# Binder design against a cupredoxin domain-containing protein

The target is a cupredoxin domain-containing protein: MSSTPHPRRTASLVSAAAAALLLATACTSGNGSSTATSTATAPSPASSATTAGAPQITMKNFAFSPTTLTVKAGQKVTVANDDSTAHTVTAAQGKTFDTGNVAPGKTGTFTAPAKSGSYPFVCTYHANMKGTLIVR

The starting minibinder is: QSREMMIRMMERMLPPERLPGFRRLARMYRRLARRVRAGEGSDEDYEEYYNNFQSMVSIYYYYLYYN

Predicted complex (target, then binder):
Amino acid sequence: MSSTPHPRRTASLVSAAAAALLLATACTSGNGSSTATSTATAPSPASSATTAGAPQITMKNFAFSPTTLTVKAGQKVTVANDDSTAHTVTAAQGKTFDTGNVAPGKTGTFTAPAKSGSYPFVCTYHANMKGTLIVR
Amino acid sequence: QSREMMIRMMERMLPPERLPGFRRLARMYRRLARRVRAGEGSDEDYEEYYNNFQSMVSIYYYYLYYN
């Protein structure tokens, strides 16, 4: 009895970039075109570079991911709803932050509290959805 | 029509702590329903219209399941 079939990375195949090395003798401007080794097919640094420093919570399957997120005081947090029902990210105490309604497939934002500490949060629609924001 | 009656029934059955969020969705749903019935909704309006109703149903059955 096979215990669990896990997906193998049979990858949609890389039709290989067997890029033949070309010596472009004239490219002296130092743009290594051929520095072609430059990331032609490698997963390029996506635009995530501009948002990579921005913390994010994803809501899926009636759960927050990550369930604990660490941020800096006053930092803006993006919230993505990957469920087919609406959710919120709402501070469990004190109304210190609240995205309000985040519709299916949409994003919302909130600003982290100014005071460092631990801030439990919930979805106001589904009380057993819980997470914790750590502000440093 | 029948969705509206279901919304009113669900609202009556929910505990007070769930009502503010539920009522917010109901207002959004009703606003969209007017546009949809008038034939004035965009594709996004129709999607949101159905999503708002499903979200209200989700609140109701999630509450029943966990309480």

All structures and binding effects described here are predicted by computation rather than measured in a laboratory.

## Binder helices 2 and 3 against the target loops

Binder R18, in helix 2, hydrogen-bonds to the backbone of target T124 and rests against target A127. If R18L were the only difference from the starting design, would binding remain the same?

Result: No, predicted binding increases greatly, and this variant becomes the incumbent, the design on which further mutations are made. The binder shifts, bringing L18 against target Y125 and binder Y62 against target N128. Leucine may fit beside the aromatic ring better than a long, charged arginine does.

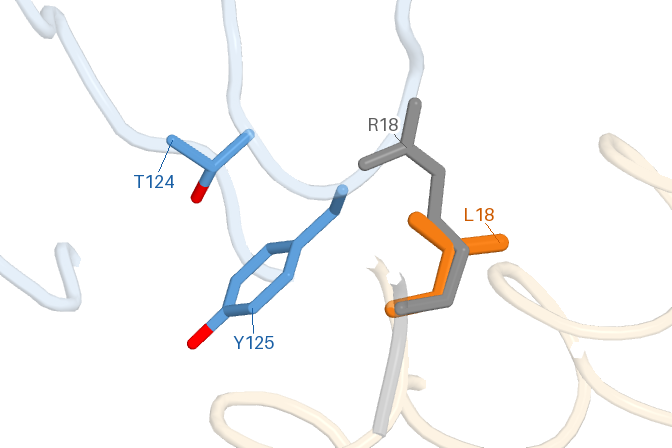
R18L near target T124 and Y125, with the old side chain gray, the new one orange and target residues blue. Each close-up shows one of several predicted models, with close polar atoms joined by dashes; only those that persist from model to model count as bonds in the text.

In binder helix 3, D43 has no steady target contact, S55 touches target A86 and hydrogen-bonds to its backbone, and I59 lies against target Y125. How does the D43E/S55W/I59M variant bind compared with the incumbent?

Result: It is predicted to bind more tightly, and all three mutations are kept. W55 spreads across target T85, A86, A103 and P104, M59 stays on target Y125, and E43 finds no steady partner. As the binder resettles, its L18 meets target A127, its R24 forms a salt bridge with target D98, and its M28 reaches target N101. Binder N51 leaves target P104, and binder S58 loses its packing on target T85 and hydrogen bond to target H126. Tryptophan's broad ring plausibly contributes, but this variant cannot apportion the credit.

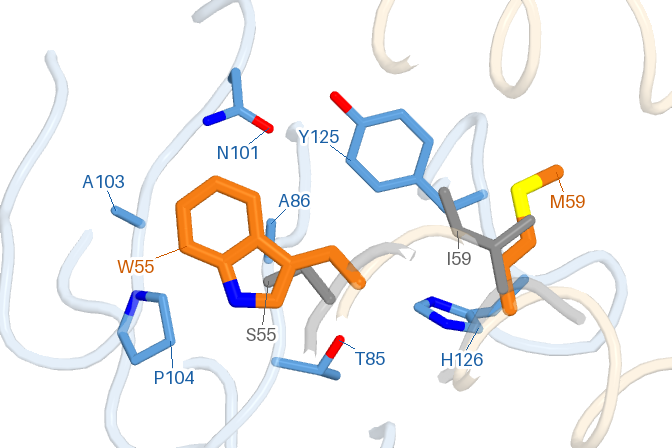
S55W and I59M with target T85, A86, A103, P104 and Y125.

## Around target Y125 and the margins of the interface

Binder Q54, in helix 3, makes no lasting contact with the target. Would Q54F help or hurt the interaction?

Result: It hurts predicted binding badly, and the incumbent stays. No reliable bound arrangement emerges, and the contacts do not explain why.

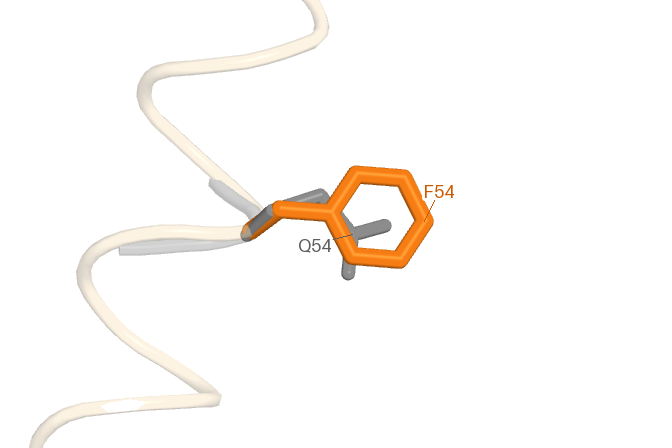
Q54F, laid onto the incumbent's pose, with no target residue close enough to draw.

Binder L25, in helix 2, sits against target Y125. Can L25Y be regarded as beneficial for engaging the target?

Result: No, it is predicted to be highly detrimental, so L25 stays. The variant cannot be placed on the target with confidence. Tyrosine may be too bulky, or its hydroxyl too polar, for the space leucine fills.

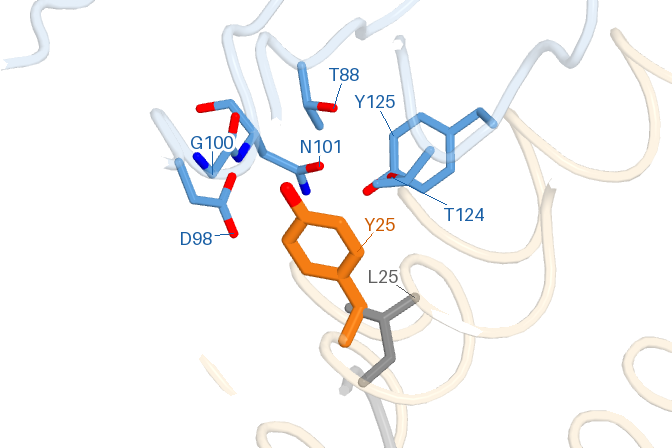
L25Y with target T88, D98, G100, N101, T124 and Y125.

Binder Y46, in helix 3, has no steady partner on the target. Would Y46I likely compromise the binder's hold?

Result: Yes, the modelled hold weakens sharply, and the mutation is dropped. I46 has no steady partner either, yet the binder shifts. Direct contacts do not explain the loss; an effect on the binder's own helix packing is one possibility.

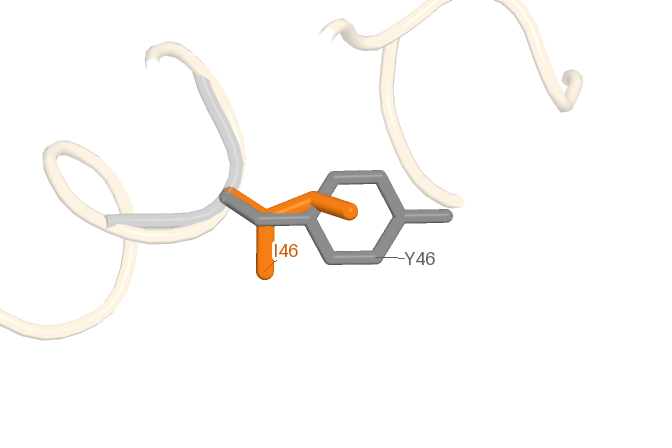
Y46I, with no target residue near enough to show.

Consider L25Q, another replacement for the binder leucine that touches target Y125. Does it raise, lower or preserve binding?

Result: It greatly lowers predicted binding, and the incumbent stands. No dependable complex is found. With both glutamine and tyrosine faring poorly, this position seems to need a nonpolar side chain of moderate size.

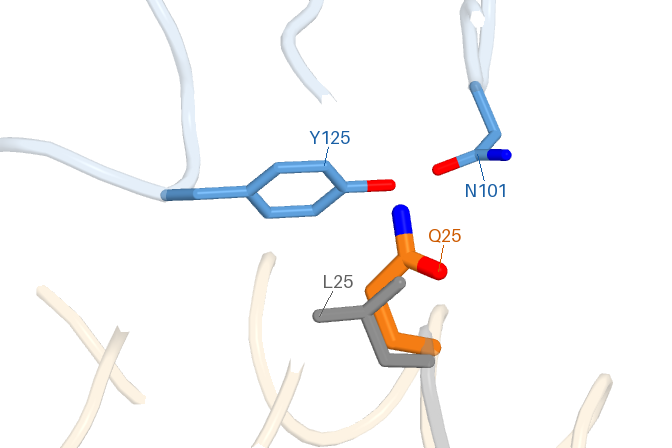
L25Q, laid onto the incumbent's pose, with target N101 and Y125.

## Around target A127 and D98

Binder L18 touches target A127, binder R24 pairs with target D98, and binder Y62 lies against target F62 and H126. If L18A/R24D/Y62L were the only difference from the incumbent, would binding remain the same?

Result: No, it is expected to fall steeply, and none of the mutations is kept. The binder's placement becomes uncertain. Aspartate probably repels target D98, while alanine and leucine offer less packing surface than the residues they replace, but these effects cannot be separated here.

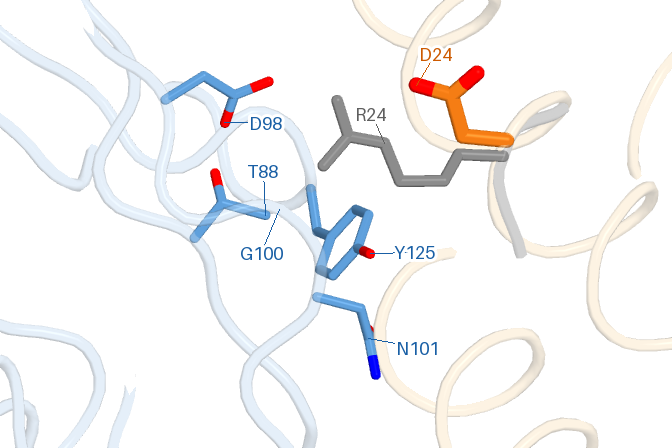
R24D, laid onto the incumbent's pose, with target T88, D98, G100, N101 and Y125.

L18V alone shortens the binder side chain that meets target A127. How does this variant bind compared with the incumbent?

Result: It is predicted to bind far more weakly, so L18 remains. No convincing bound structure appears. Being nonpolar is apparently not enough: valine has less reach, and its branching next to the backbone suits a helix less well.

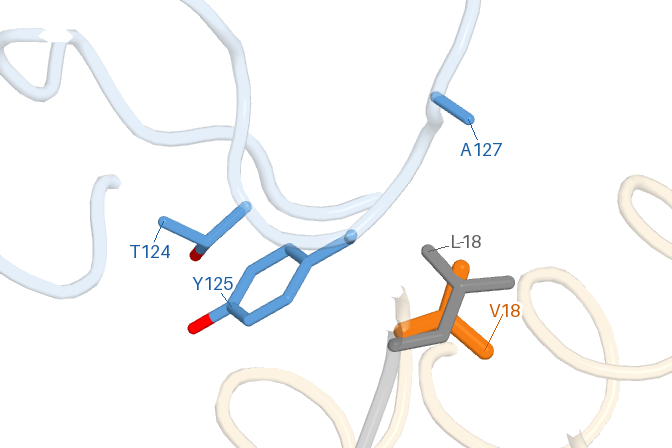
L18V, laid onto the incumbent's pose, with target T124, Y125 and A127.

## The middle of binder helix 3

Binder S58 only grazes target F62 and T85. Would S58E help or hurt the interaction?

Result: It helps predicted binding, and this variant becomes the incumbent. E58 lies against target F62, T85 and H126 and hydrogen-bonds to the latter two. Glutamate probably spans a gap that serine leaves open, supplying packing with its carbon chain and hydrogen-bond acceptors at its tip.

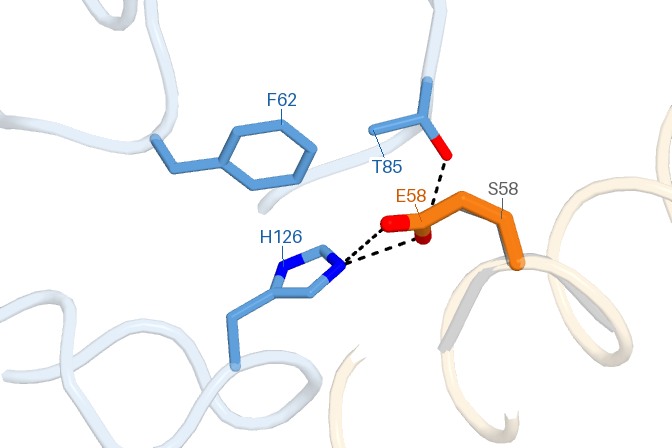
S58E with target F62, T85 and H126.

Binder E11, in helix 1, has no steady target contact. Binder W55 covers target T85, A86, A103 and P104, while binder E58 engages target F62, T85 and H126. Can E11A/W55S/E58S be regarded as beneficial?

Result: No, it is predicted to be detrimental, and the incumbent stays. Both serines hydrogen-bond to target T85, and S55 also to the backbone of target A86, while A11 makes no steady contact. The binder moves, so that its N51 meets target P104, its Y62 meets target N128, and its L18 leaves target A127. The serines' hydrogen bonds seem not to replace the larger residues' contacts, though no single mutation is isolated.

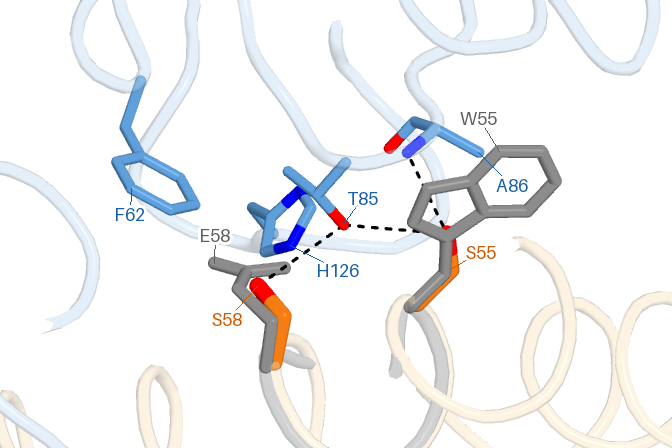
W55S and E58S with target F62, T85, A86 and H126.

Binder E47, N51 and Q54, all in helix 3, lack steady target contacts in the incumbent. Would E47A/N51D/Q54F likely compromise the binder's hold?

Result: Yes, the predicted hold is severely weakened, and the variant is discarded. It has no trustworthy placement on the target. Q54F could be enough, given its earlier effect alone, but the other mutations may contribute.

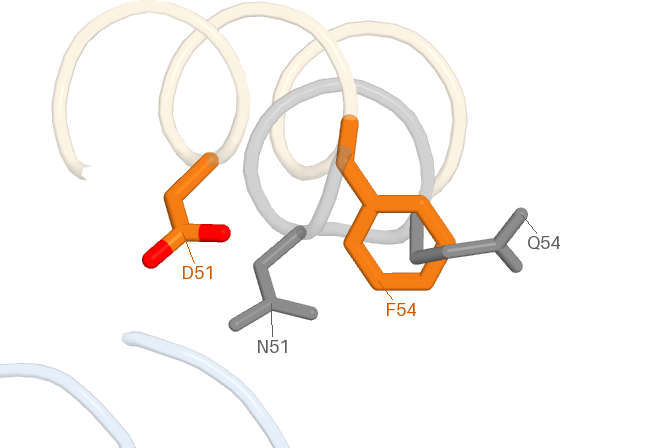
N51D and Q54F, with no target residue within drawing range.

Consider N51D alone, which puts a negative charge at a binder position with no steady target partner. Does it raise, lower or preserve binding?

Result: It roughly preserves predicted binding, and the incumbent keeps N51. D51 likewise makes no steady contact, which probably explains the tolerance. This points toward Q54F or E47A as the source of the preceding loss.

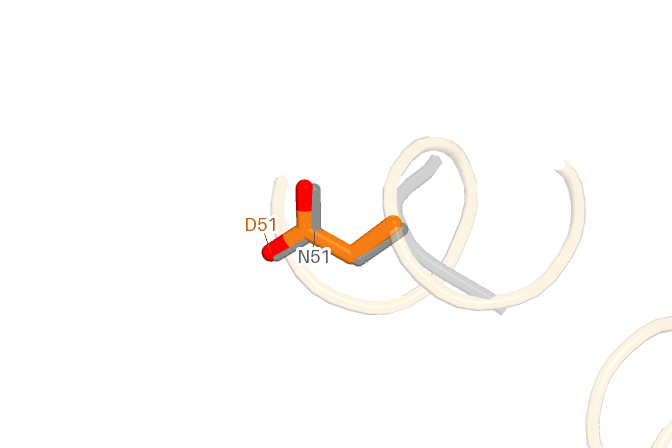
N51D, with no target residue close enough to draw.

Binder F53, like its helix neighbors N51 and Q54, does not consistently touch the target. If N51D/F53M/Q54F were the only difference from the incumbent, would binding remain the same?

Result: No, computed binding decreases greatly, and the incumbent stands. The complex is too uncertain for contacts to be read. Every variant carrying Q54F fares badly, making it the likely culprit, while the effect of F53M itself is unknown.

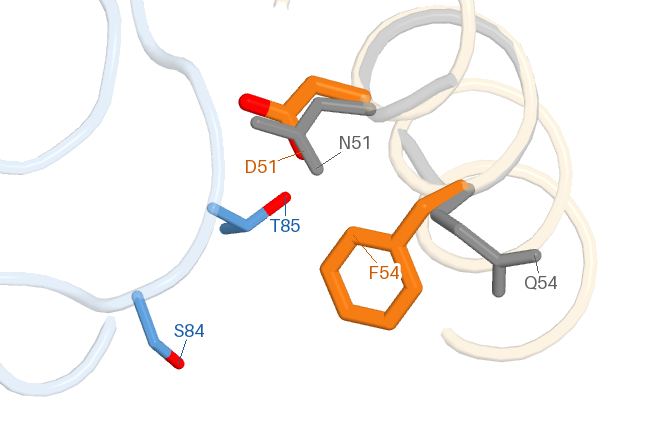
Q54F and N51D, laid onto the incumbent's pose, with target S84 and T85.

## The aromatic contacts and the start of binder helix 2

Binder L18 touches target A127, binder G21 brushes target T124 and Y125, and binder Y62 rests on target F62 and H126. How does the L18F/G21I/Y62M variant bind compared with the incumbent?

Result: It is predicted to bind far more weakly and is not kept. No well-defined complex results. Added bulk at binder positions 18 and 21 may crowd the target loop, and methionine lacks tyrosine's flat ring, but the share of each is unresolved.

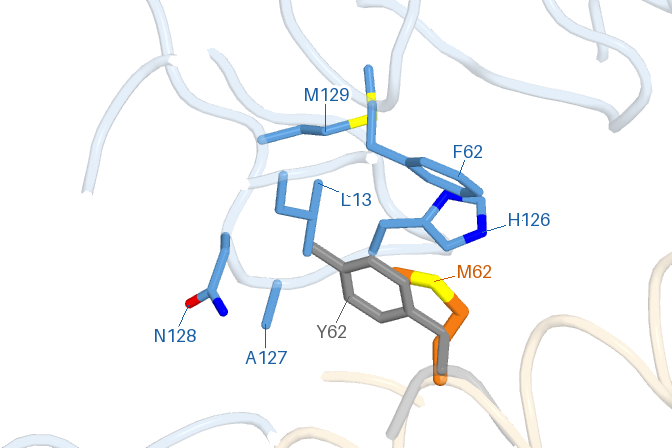
Y62M, laid onto the incumbent's pose, with target F62, H126, A127, N128 and M129.

Binder W55 spans target T85, A86, A103 and P104. Would W55S alone help or hurt the interaction?

Result: It hurts predicted binding severely, so W55 stays. The binder no longer docks convincingly, suggesting that the ring anchors it across two target loops. The loss is larger than with E11A/W55S/E58S, perhaps because binder E58 fits well only in the orientation that W55 supports.

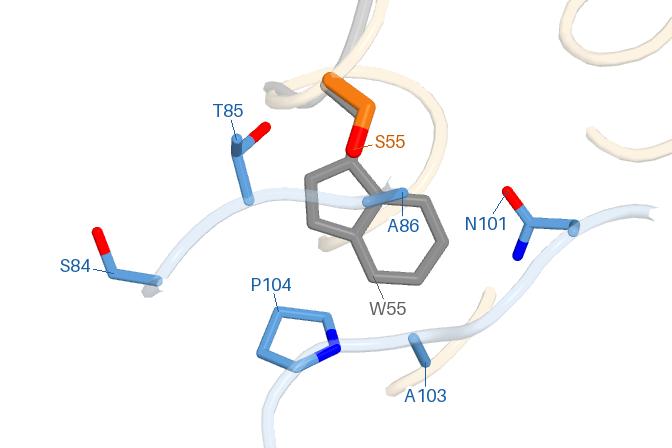
W55S, laid onto the incumbent's pose, with target T85, A86, A103 and P104.

Binder E17, in helix 2, has no persistent target contact. Can E17S be regarded as beneficial?

Result: No, it is predicted to make little difference, and the incumbent is retained. S17 has no steady partner either. Binder L18 loses touch with target A127, suggesting that this contact alone does not account for leucine's value.

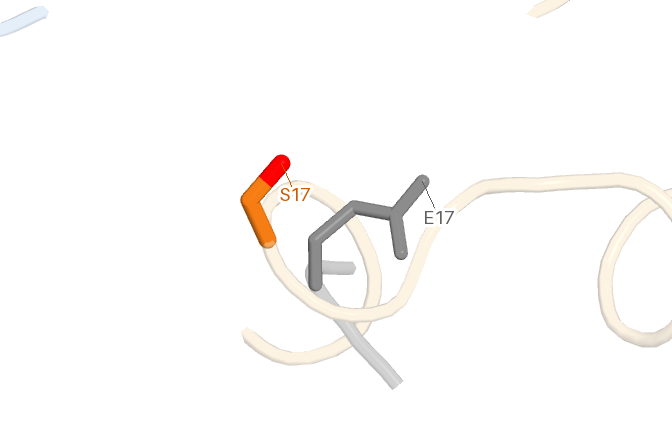
E17S, with no target residue near enough to show.

## The whole interface

The best design carries R18L/D43E/S55W/S58E/I59M. It is predicted to bind far better than the starting design, with a confidently modelled interface.

Its sequence is: QSREMMIRMMERMLPPELLPGFRRLARMYRRLARRVRAGEGSEEDYEEYYNNFQWMVEMYYYYLYYN

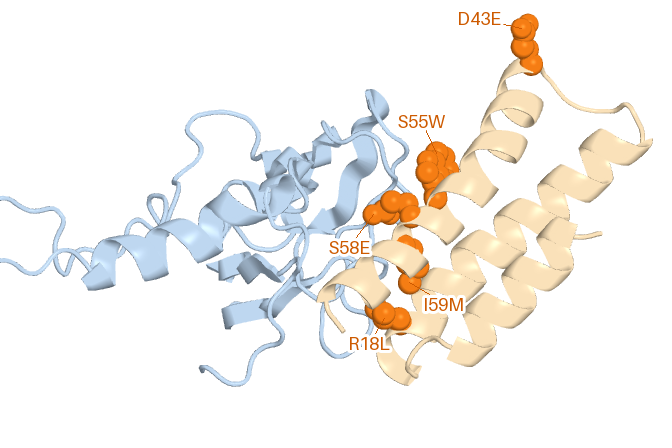
The whole final complex, with the target pale blue, the binder pale orange and side chains that differ from the start as orange spheres.

On binder helix 3, the predictions favor a broad aromatic ring at position 55, covering target T85, A86, A103 and P104, together with glutamate at 58, long enough to hydrogen-bond to both target T85 and H126. On helix 2, they favor leucine at 18 and 25, facing the target loop that carries Y125 and A127.

Other modelled contacts complete the interface, though none is tested alone. Binder R24 supplies a positive charge for target D98, and binder M28 and M59 provide flexible packing against target N101 and Y125, respectively. Binder Y62 sets an aromatic ring against target F62 and H126, while binder Y65 touches target R9 and hydrogen-bonds to its backbone.

The predictions disfavor arginine or valine at binder position 18, tyrosine or glutamine at 25, and serine at 55. They tolerate E17S and N51D but strongly penalize Y46I and Q54F, so a binder position without a steady target contact is not necessarily free to change.